# Design review: a minibinder against CutA

The target is the bacterial divalent-cation tolerance protein CutA: MTGINIVLTTCPSTEVAESIARKLVDEKLAACVNIISSVQSIYKWKGEVCAESECLLLIKTSVDRTEELKRMICEIHPYELPEVVVLNSTDGLKEYFEWVNNSVKREV

The starting design is a 69-residue minibinder: QRRRRRYLERIEAVYDIMVAVASSSSIPRYRSPEARAILRRKLERLLRRAERAGDREAVRLAREYLALV

Backbone model:
């Protein structure tokens, strides 16, 4: 058990992605956010196959911060139903996972 | 006290995202008005929560931002 989750969400632009990422790190809800630009999203909407260019955020956080992270994304994201998917990590470099946990520790 | 500061931060974040949407040249034109409407509703929701919590500073800020958009 690593105690770390990776959370995925998509944003409509780099500017939005950066603004969300900065807020999550500032609030200690994420240790790090990678922004992958120029992601093409292909999906069916109103009977049509659509393609849009978006940004993907890869968010590294602890298991115990994940619920608050999801709530904040839902509260600030420009979509009514944003993509928010949680991946539980199963293995990795222990020192990196320790850094992630320490970076998002709650302040009392 | 510590709970109440979160309304301010979320209200500021929503407004900052609205500005980011408005300044984004890559968002399809039809998506920008939709995104603003969604964020406005989210800001209104935060205002109501701040009112119930008695967070006067958050209420004042949310009302100021709503008047701007």
């Amino acid at each position: 058990m690593t105690g770390i989750n990776i959370v995925l969400t998509t944003c409509p632009s780099t500017e939005v992605a950066e603004s969300i990422a900065r807020k999550l790190v500032d609030e200690k809800l994420a240790a790090c956010v990678n922004i992958i630009s120029s992601v093409q999203s292909i999906y069916k909407w109103k009977g049509e196959v659509c393609a849009e260019s978006e940004c993907l955020l890869l968010i590294k956080t602890s298991v115990d911060r994940t619920e608050e992270l999801k709530r904040m994304i839902c509260e600030i994201h420009p979509y009514e139903l944003p993509e928010v998917v949680v991946l539980n990590s199963t293995d990795g470099l222990k020192e990196y996972f320790e850094w992630v946990n320490n970076s998002v520790k709650r302040e009392v | 006290q510590r709970r109440r500061r979160r309304y301010l931060e979320r209200i500021e974040a929503v407004y900052d995202i609205m500005v980011a949407v408005a300044s984004s040249s890559s968002i399809p034109r039809y998506r920008s008005p939709e995104a603003r409407a969604i964020l406005r509703r989210k800001l209104e929701r935060l205002l109501r929560r701040a009112e119930r919590a008695g967070d006067r500073e958050a209420v004042r800020l949310a009302r100021e931002y709503l008047a701007l958009v």

The site on CutA spans two helices and nearby loops. Its nonpolar surface includes Pro12, Val16, Ile20, Ile76, Pro78 and Tyr79, bordered by Lys23 and the acidic Glu15, Glu27, Glu52, Glu75 and Glu80. The binder meets it with two helices and the loop between them.

All structures and binding changes described here are computational predictions, not observations.

## 1. Leu39→Glu and Arg49→Lys

If these swaps go ahead, the running best, here the starting design, is predicted to remain by far the better binder. In the binder's second helix, Leu39 rests on target Pro78 and Arg49 forms a salt bridge with target Glu75. The variant cannot be placed reliably on CutA. Burying a carboxylate against proline is a likely cost, though the shorter lysine may also contribute.

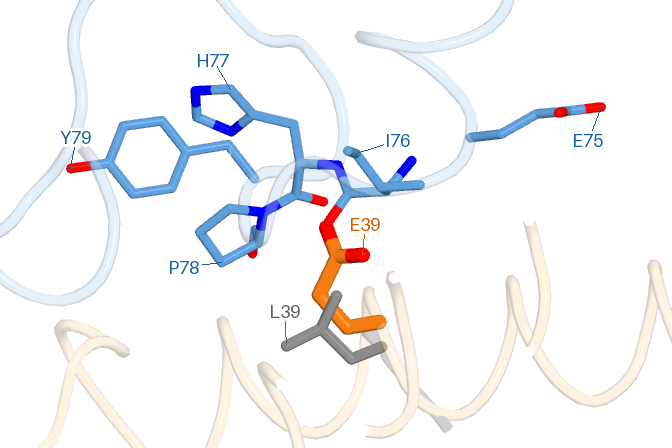
Leu39→Glu, laid onto the earlier design's pose, with the old side chain gray, the new one orange and target residues Glu75 to Tyr79 blue. Each close-up shows one of several predicted models, with close polar atoms joined by dashes; the text counts only contacts that most of the models share.

## 2. Arg31→Glu and Leu46→Tyr

Following these swaps, predicted binding is reduced. Binder Arg31 pairs with target Glu52, while Leu46 only grazes target Glu75. The variant has no dependable bound structure. Reversing the charge probably turns attraction into repulsion, but that effect cannot be separated from the added bulk of tyrosine.

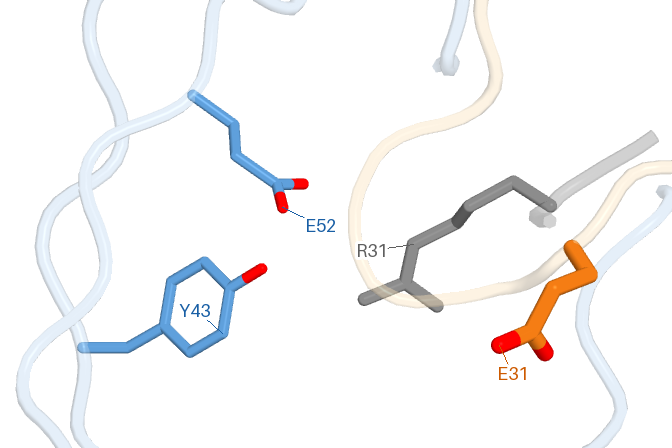
Arg31→Glu with target Tyr43 and Glu52.

## 3. Ala13→Phe and Ile17→Asn

The computed verdict on this pair is that it strongly destabilizes binding. In the binder's first helix, Ala13 lies against target Lys23 and Ile76, and Ile17 against target Ser19, Ile20 and Pro78. How the variant docks is uncertain. Phenylalanine may crowd a tight space, and asparagine puts a polar amide on a largely nonpolar surface; either could explain the loss.

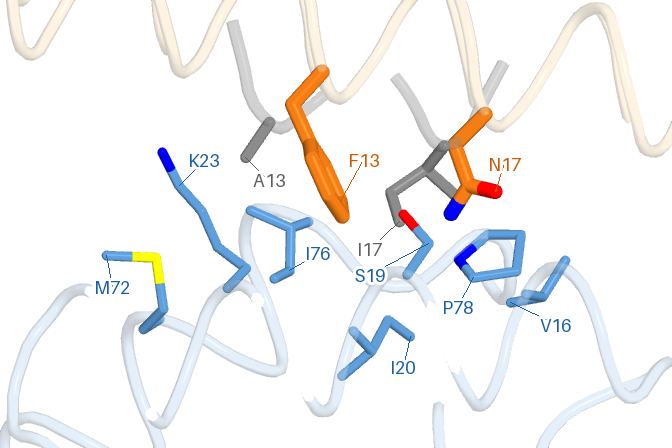
Ala13→Phe and Ile17→Asn with target residues including Ser19, Ile20, Lys23, Ile76 and Pro78.

## 4. Ser24→Phe

Judged against the running best, this variant's modelled hold on the target is looser. Ser24, in the binder's loop, hydrogen-bonds to target Ser13. Phenylalanine has no hydroxyl and needs much more room. No convincing pose emerges, but the single swap suggests that a small polar residue suits this spot.

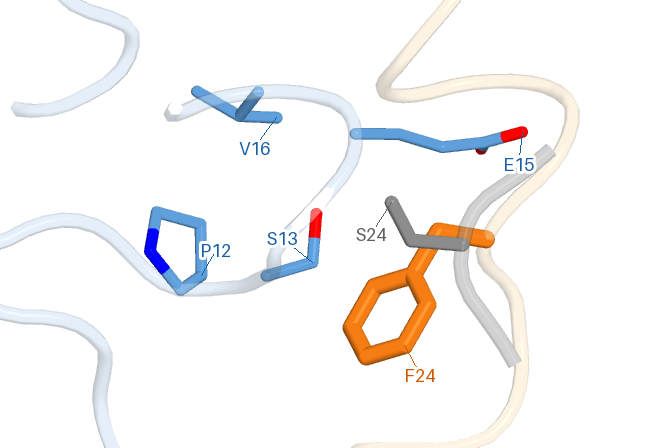
Ser24→Phe with target Pro12, Ser13, Glu15 and Val16.

## 5. Val14→Ala and Leu39→Ala

This variant, set against the running best, is predicted to be a far weaker binder. Binder Val14 and Leu39 cover target Ile76 and Pro78, respectively. Trimming both to methyl groups plausibly strips hydrophobic packing from both helices at once, although the variant's placement is too uncertain to show it.

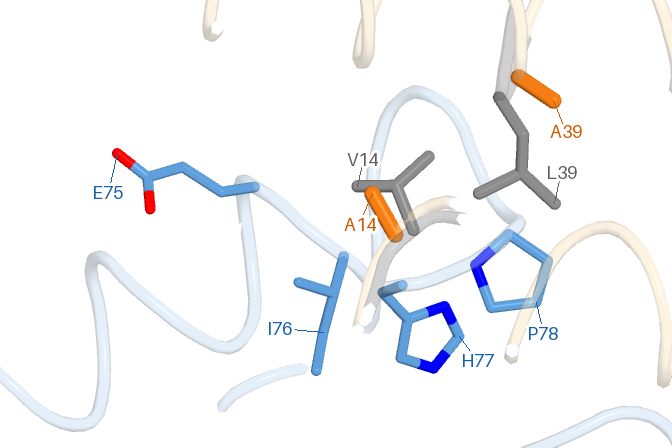
Leu39→Ala and Val14→Ala with target Glu75, Ile76, His77 and Pro78.

## 6. Arg10→Tyr

Expected binding after Arg10→Tyr is about on par with that of the running best. In the binder's first helix, arginine forms salt bridges with target Glu68 and Glu75. Tyrosine gives these up and lies against target Met72 and Glu75, so packing may compensate for the lost charge pairing. The starting design remains the running best.

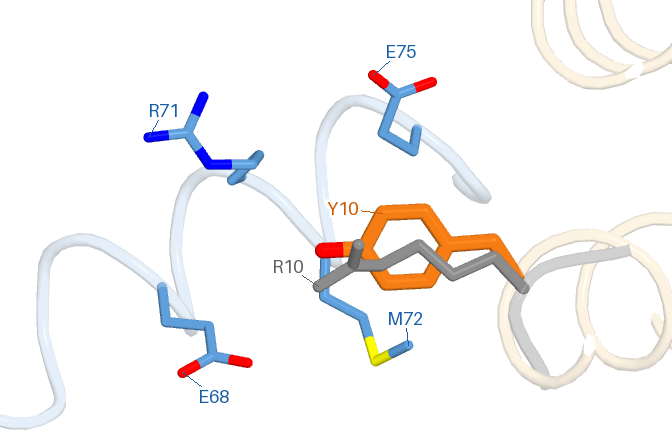
Arg10→Tyr with target Glu68, Arg71, Met72 and Glu75.

## 7. Ala13→Gly and Ala35→His

With these swaps in place, the running best is predicted to be outperformed. Binder Ala35 hardly reaches target Pro78, whereas histidine lays its ring against Pro12, Pro78 and Tyr79. Binder Gly13 keeps only a light touch on target Lys23 and Ile76, where alanine packed.

Elsewhere, the backbone of binder Glu9 gains a hydrogen bond to target Lys23, while binder Asp16 loses its packing and salt bridge with that lysine. Binder Arg10 parts from target Glu68 and sits near the like-charged target Arg71. The histidine's broader contact is an appealing explanation, but glycine may also let the first helix settle differently. Both swaps carry forward.

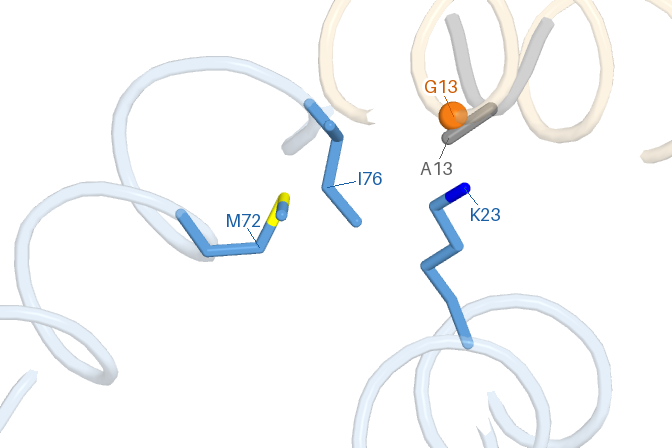
Ala13→Gly with target Lys23, Met72 and Ile76.

## 8. Glu9→Ala

Following Glu9→Ala, computed binding is enhanced. The binder's glutamate sits close to target Glu27, another negative charge. Alanine still touches Glu27 and keeps the backbone hydrogen bond to target Lys23, so the gain probably comes from relieving repulsion while preserving the useful contacts. This variant becomes the running best.

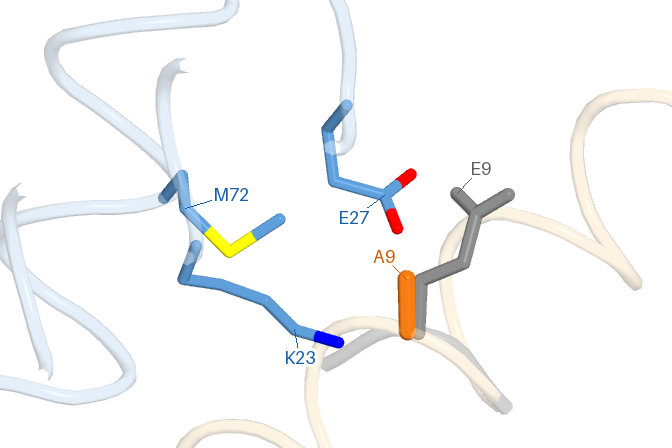
Glu9→Ala with target Lys23, Glu27 and Met72.

## 9. Arg10→Ala and Ile17→Val

The predicted verdict on these swaps is that they stabilize binding. Binder Ala10 still rests on target Glu75. It loses arginine's salt bridge there and its packing on target Arg71 and Met72, but also removes a positive charge from beside Arg71. Binder Val17 keeps target Ile76 and Pro78 while giving up Ser19 and Ile20.

Less repulsion or an easier fit might outweigh the lost contacts, and neither swap can be credited alone. Both are kept.

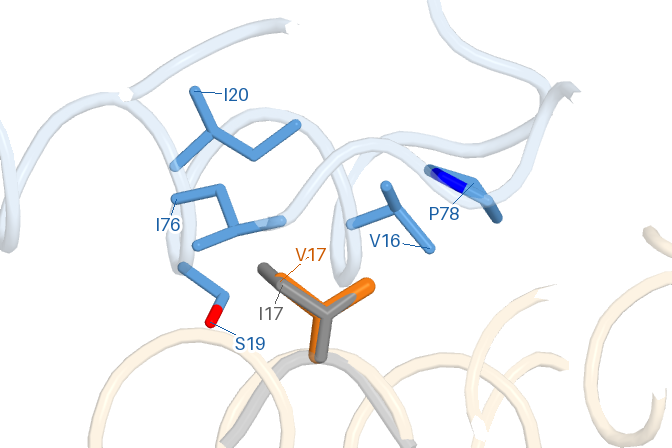
Ile17→Val with target Val16, Ser19, Ile20, Ile76 and Pro78.

## 10. Asp16→Arg, Ser24→Arg and Leu39→His

Judged against the running best, this variant's predicted hold is far looser. Beforehand, binder Asp16 skims target Ser19, Ser24 hydrogen-bonds to target Ser13, and Leu39 covers target Pro78. The new contacts cannot be established. A bulky residue at 24 and a polar one at 39 echo variants 4 and 1, making both suspects without clearing Arg16.

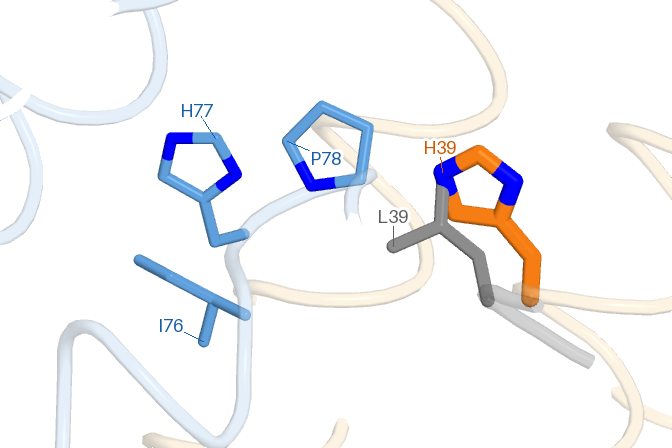
Leu39→His with target Ile76, His77 and Pro78.

## 11. Glu12→Asp and Lys42→Ser

Set against the running best, this variant is modelled as a much weaker binder. Binder Lys42 lies along target Glu75 and hydrogen-bonds to the backbone of Cys74, His77 and Tyr79. Its ammonium group suits the carbonyls exposed where a helix ends, and the short serine makes no lasting contact.

Binder Asp12 loses glutamate's salt bridge to target Lys23, and the backbone bond from binder Ala9 to that lysine also disappears. Lost reach on both helices probably contributes.

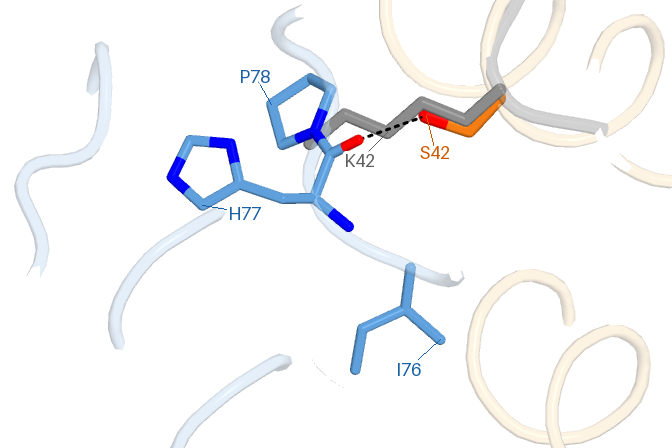
Lys42→Ser, with the old binder laid onto the new pose, beside target Ile76, His77 and Pro78.

## 12. Tyr15→Phe, Ser23→Arg and Pro33→Glu

Predicted binding after these swaps is better than that of the running best. Binder positions 15 and 33 have no persistent target contact before or after, and position 23 only brushes target Glu15 as either residue. Binder His35 picks up packing on target Pro12, a contact also seen in variant 7.

The direct contacts explain little. Arginine may offer longer-range attraction to Glu15, and replacing proline may alter the start of the second helix. All three swaps carry forward.

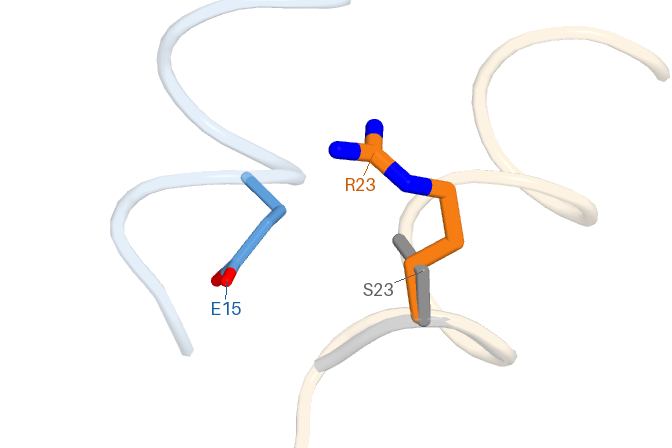
Ser23→Arg with target Glu15.

## 13. Ile38→Thr and Arg52→Glu

If these swaps go ahead, the running best is expected to be roughly matched as a binder. At binder position 38, threonine meets target Pro78, Tyr79 and Glu80 just as isoleucine does, perhaps because both are β-branched. Position 52 stays off the interface. Neither swap is kept.

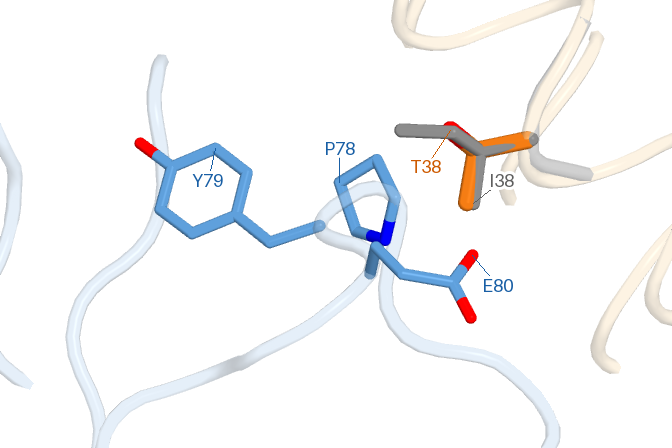
Ile38→Thr with target Pro78, Tyr79 and Glu80.

## 14. Tyr7→Leu

Following Tyr7→Leu, modelled binding is essentially unaltered. Neither side chain at this first-helix position engages the target consistently. Binder Glu12 no longer sits near the like-charged target Glu27, but that brings no evident benefit, and the running best stands.

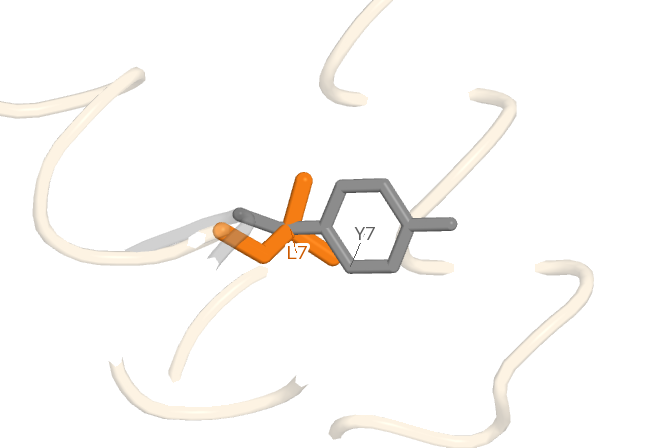
Tyr7→Leu, with no target residue close enough to be drawn.

## 15. Arg23→Ile

The computed verdict on Arg23→Ile is that it strongly destabilizes binding. Binder Arg23 has only glancing contact with target Glu15, and the variant has no trustworthy pose. So slight a contact does not explain so large a loss. Since serine also supports a bound pose, lost charge is unlikely to be the whole cause; a hydrophobic, β-branched residue may sit poorly at the end of the first helix.

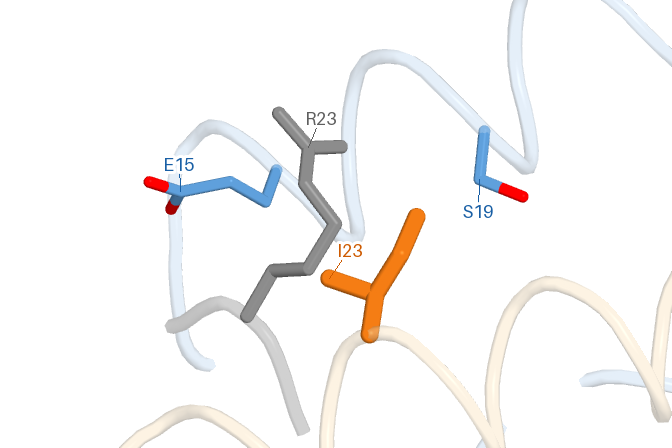
Arg23→Ile, laid onto the earlier design's pose, with target Glu15 and Ser19.

## 16. Val14→Ala and Glu44→Arg

Judged against the running best, this variant's predicted hold is neither clearly firmer nor looser. Binder Ala14 keeps valine's contact with target Ile76, and binder Leu39 now reaches Ile76 too. Position 44 makes no stable target contact either way.

Leucine may cover for the smaller side chain. That points to Leu39→Ala, or the combined trimming, as the trouble in variant 5, although the surrounding sequence differs. Neither swap is kept.

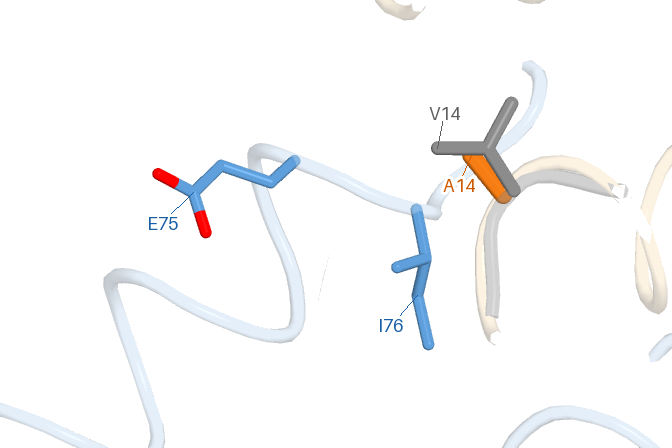
Val14→Ala with target Glu75 and Ile76.

## The resulting design

The best design overall is variant 12, predicted to bind far better than the start. It carries Glu9→Ala, Arg10→Ala, Ala13→Gly, Tyr15→Phe, Ile17→Val, Ser23→Arg, Pro33→Glu and Ala35→His.

Its sequence is: QRRRRRYLAAIEGVFDVMVAVARSSSIPRYRSEEHRAILRRKLERLLRRAERAGDREAVRLAREYLALV

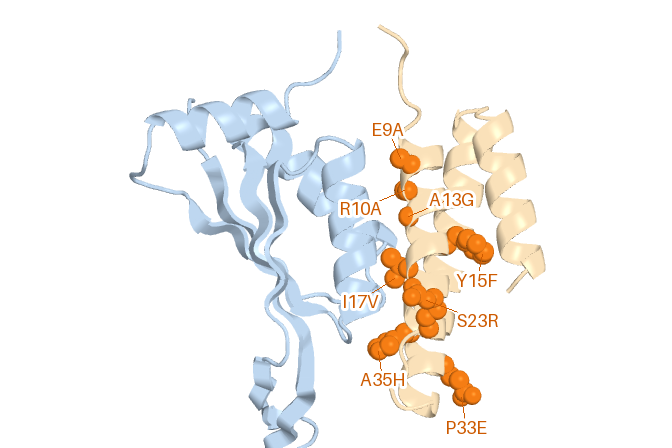
The whole final complex, with the target pale blue, the binder pale orange and side chains that differ from the start as orange spheres.

## What CutA wants from a binder

The predictions favor nonpolar cover over target Ile76 and Pro78, supplied by binder Val14, Val17 and Leu39, with His35 extending it to target Pro12 and Tyr79. Every variant replacing Leu39 fares far worse, though each includes other swaps. Binder positions 14 and 38 appear to tolerate alanine and threonine, respectively.

Around this core, the favored design uses the long Lys42 to reach the target backbone and the small Ser24 to hydrogen-bond with target Ser13 and Glu15. Binder Arg31 pairs with target Glu52, Arg41 and Arg45 with target Glu80, Arg49 with target Glu75, and Glu12 with target Lys23.

Along the binder's first helix, the predictions favor small residues at 9, 10 and 13, with the clearest evidence for removing the acid at 9. They argue against phenylalanine at 24 and isoleucine at 23. On the less certain evidence of combined swaps, they also discourage polar residues at 17 or 39, an acid at 31, and shorter side chains at 12 and 42.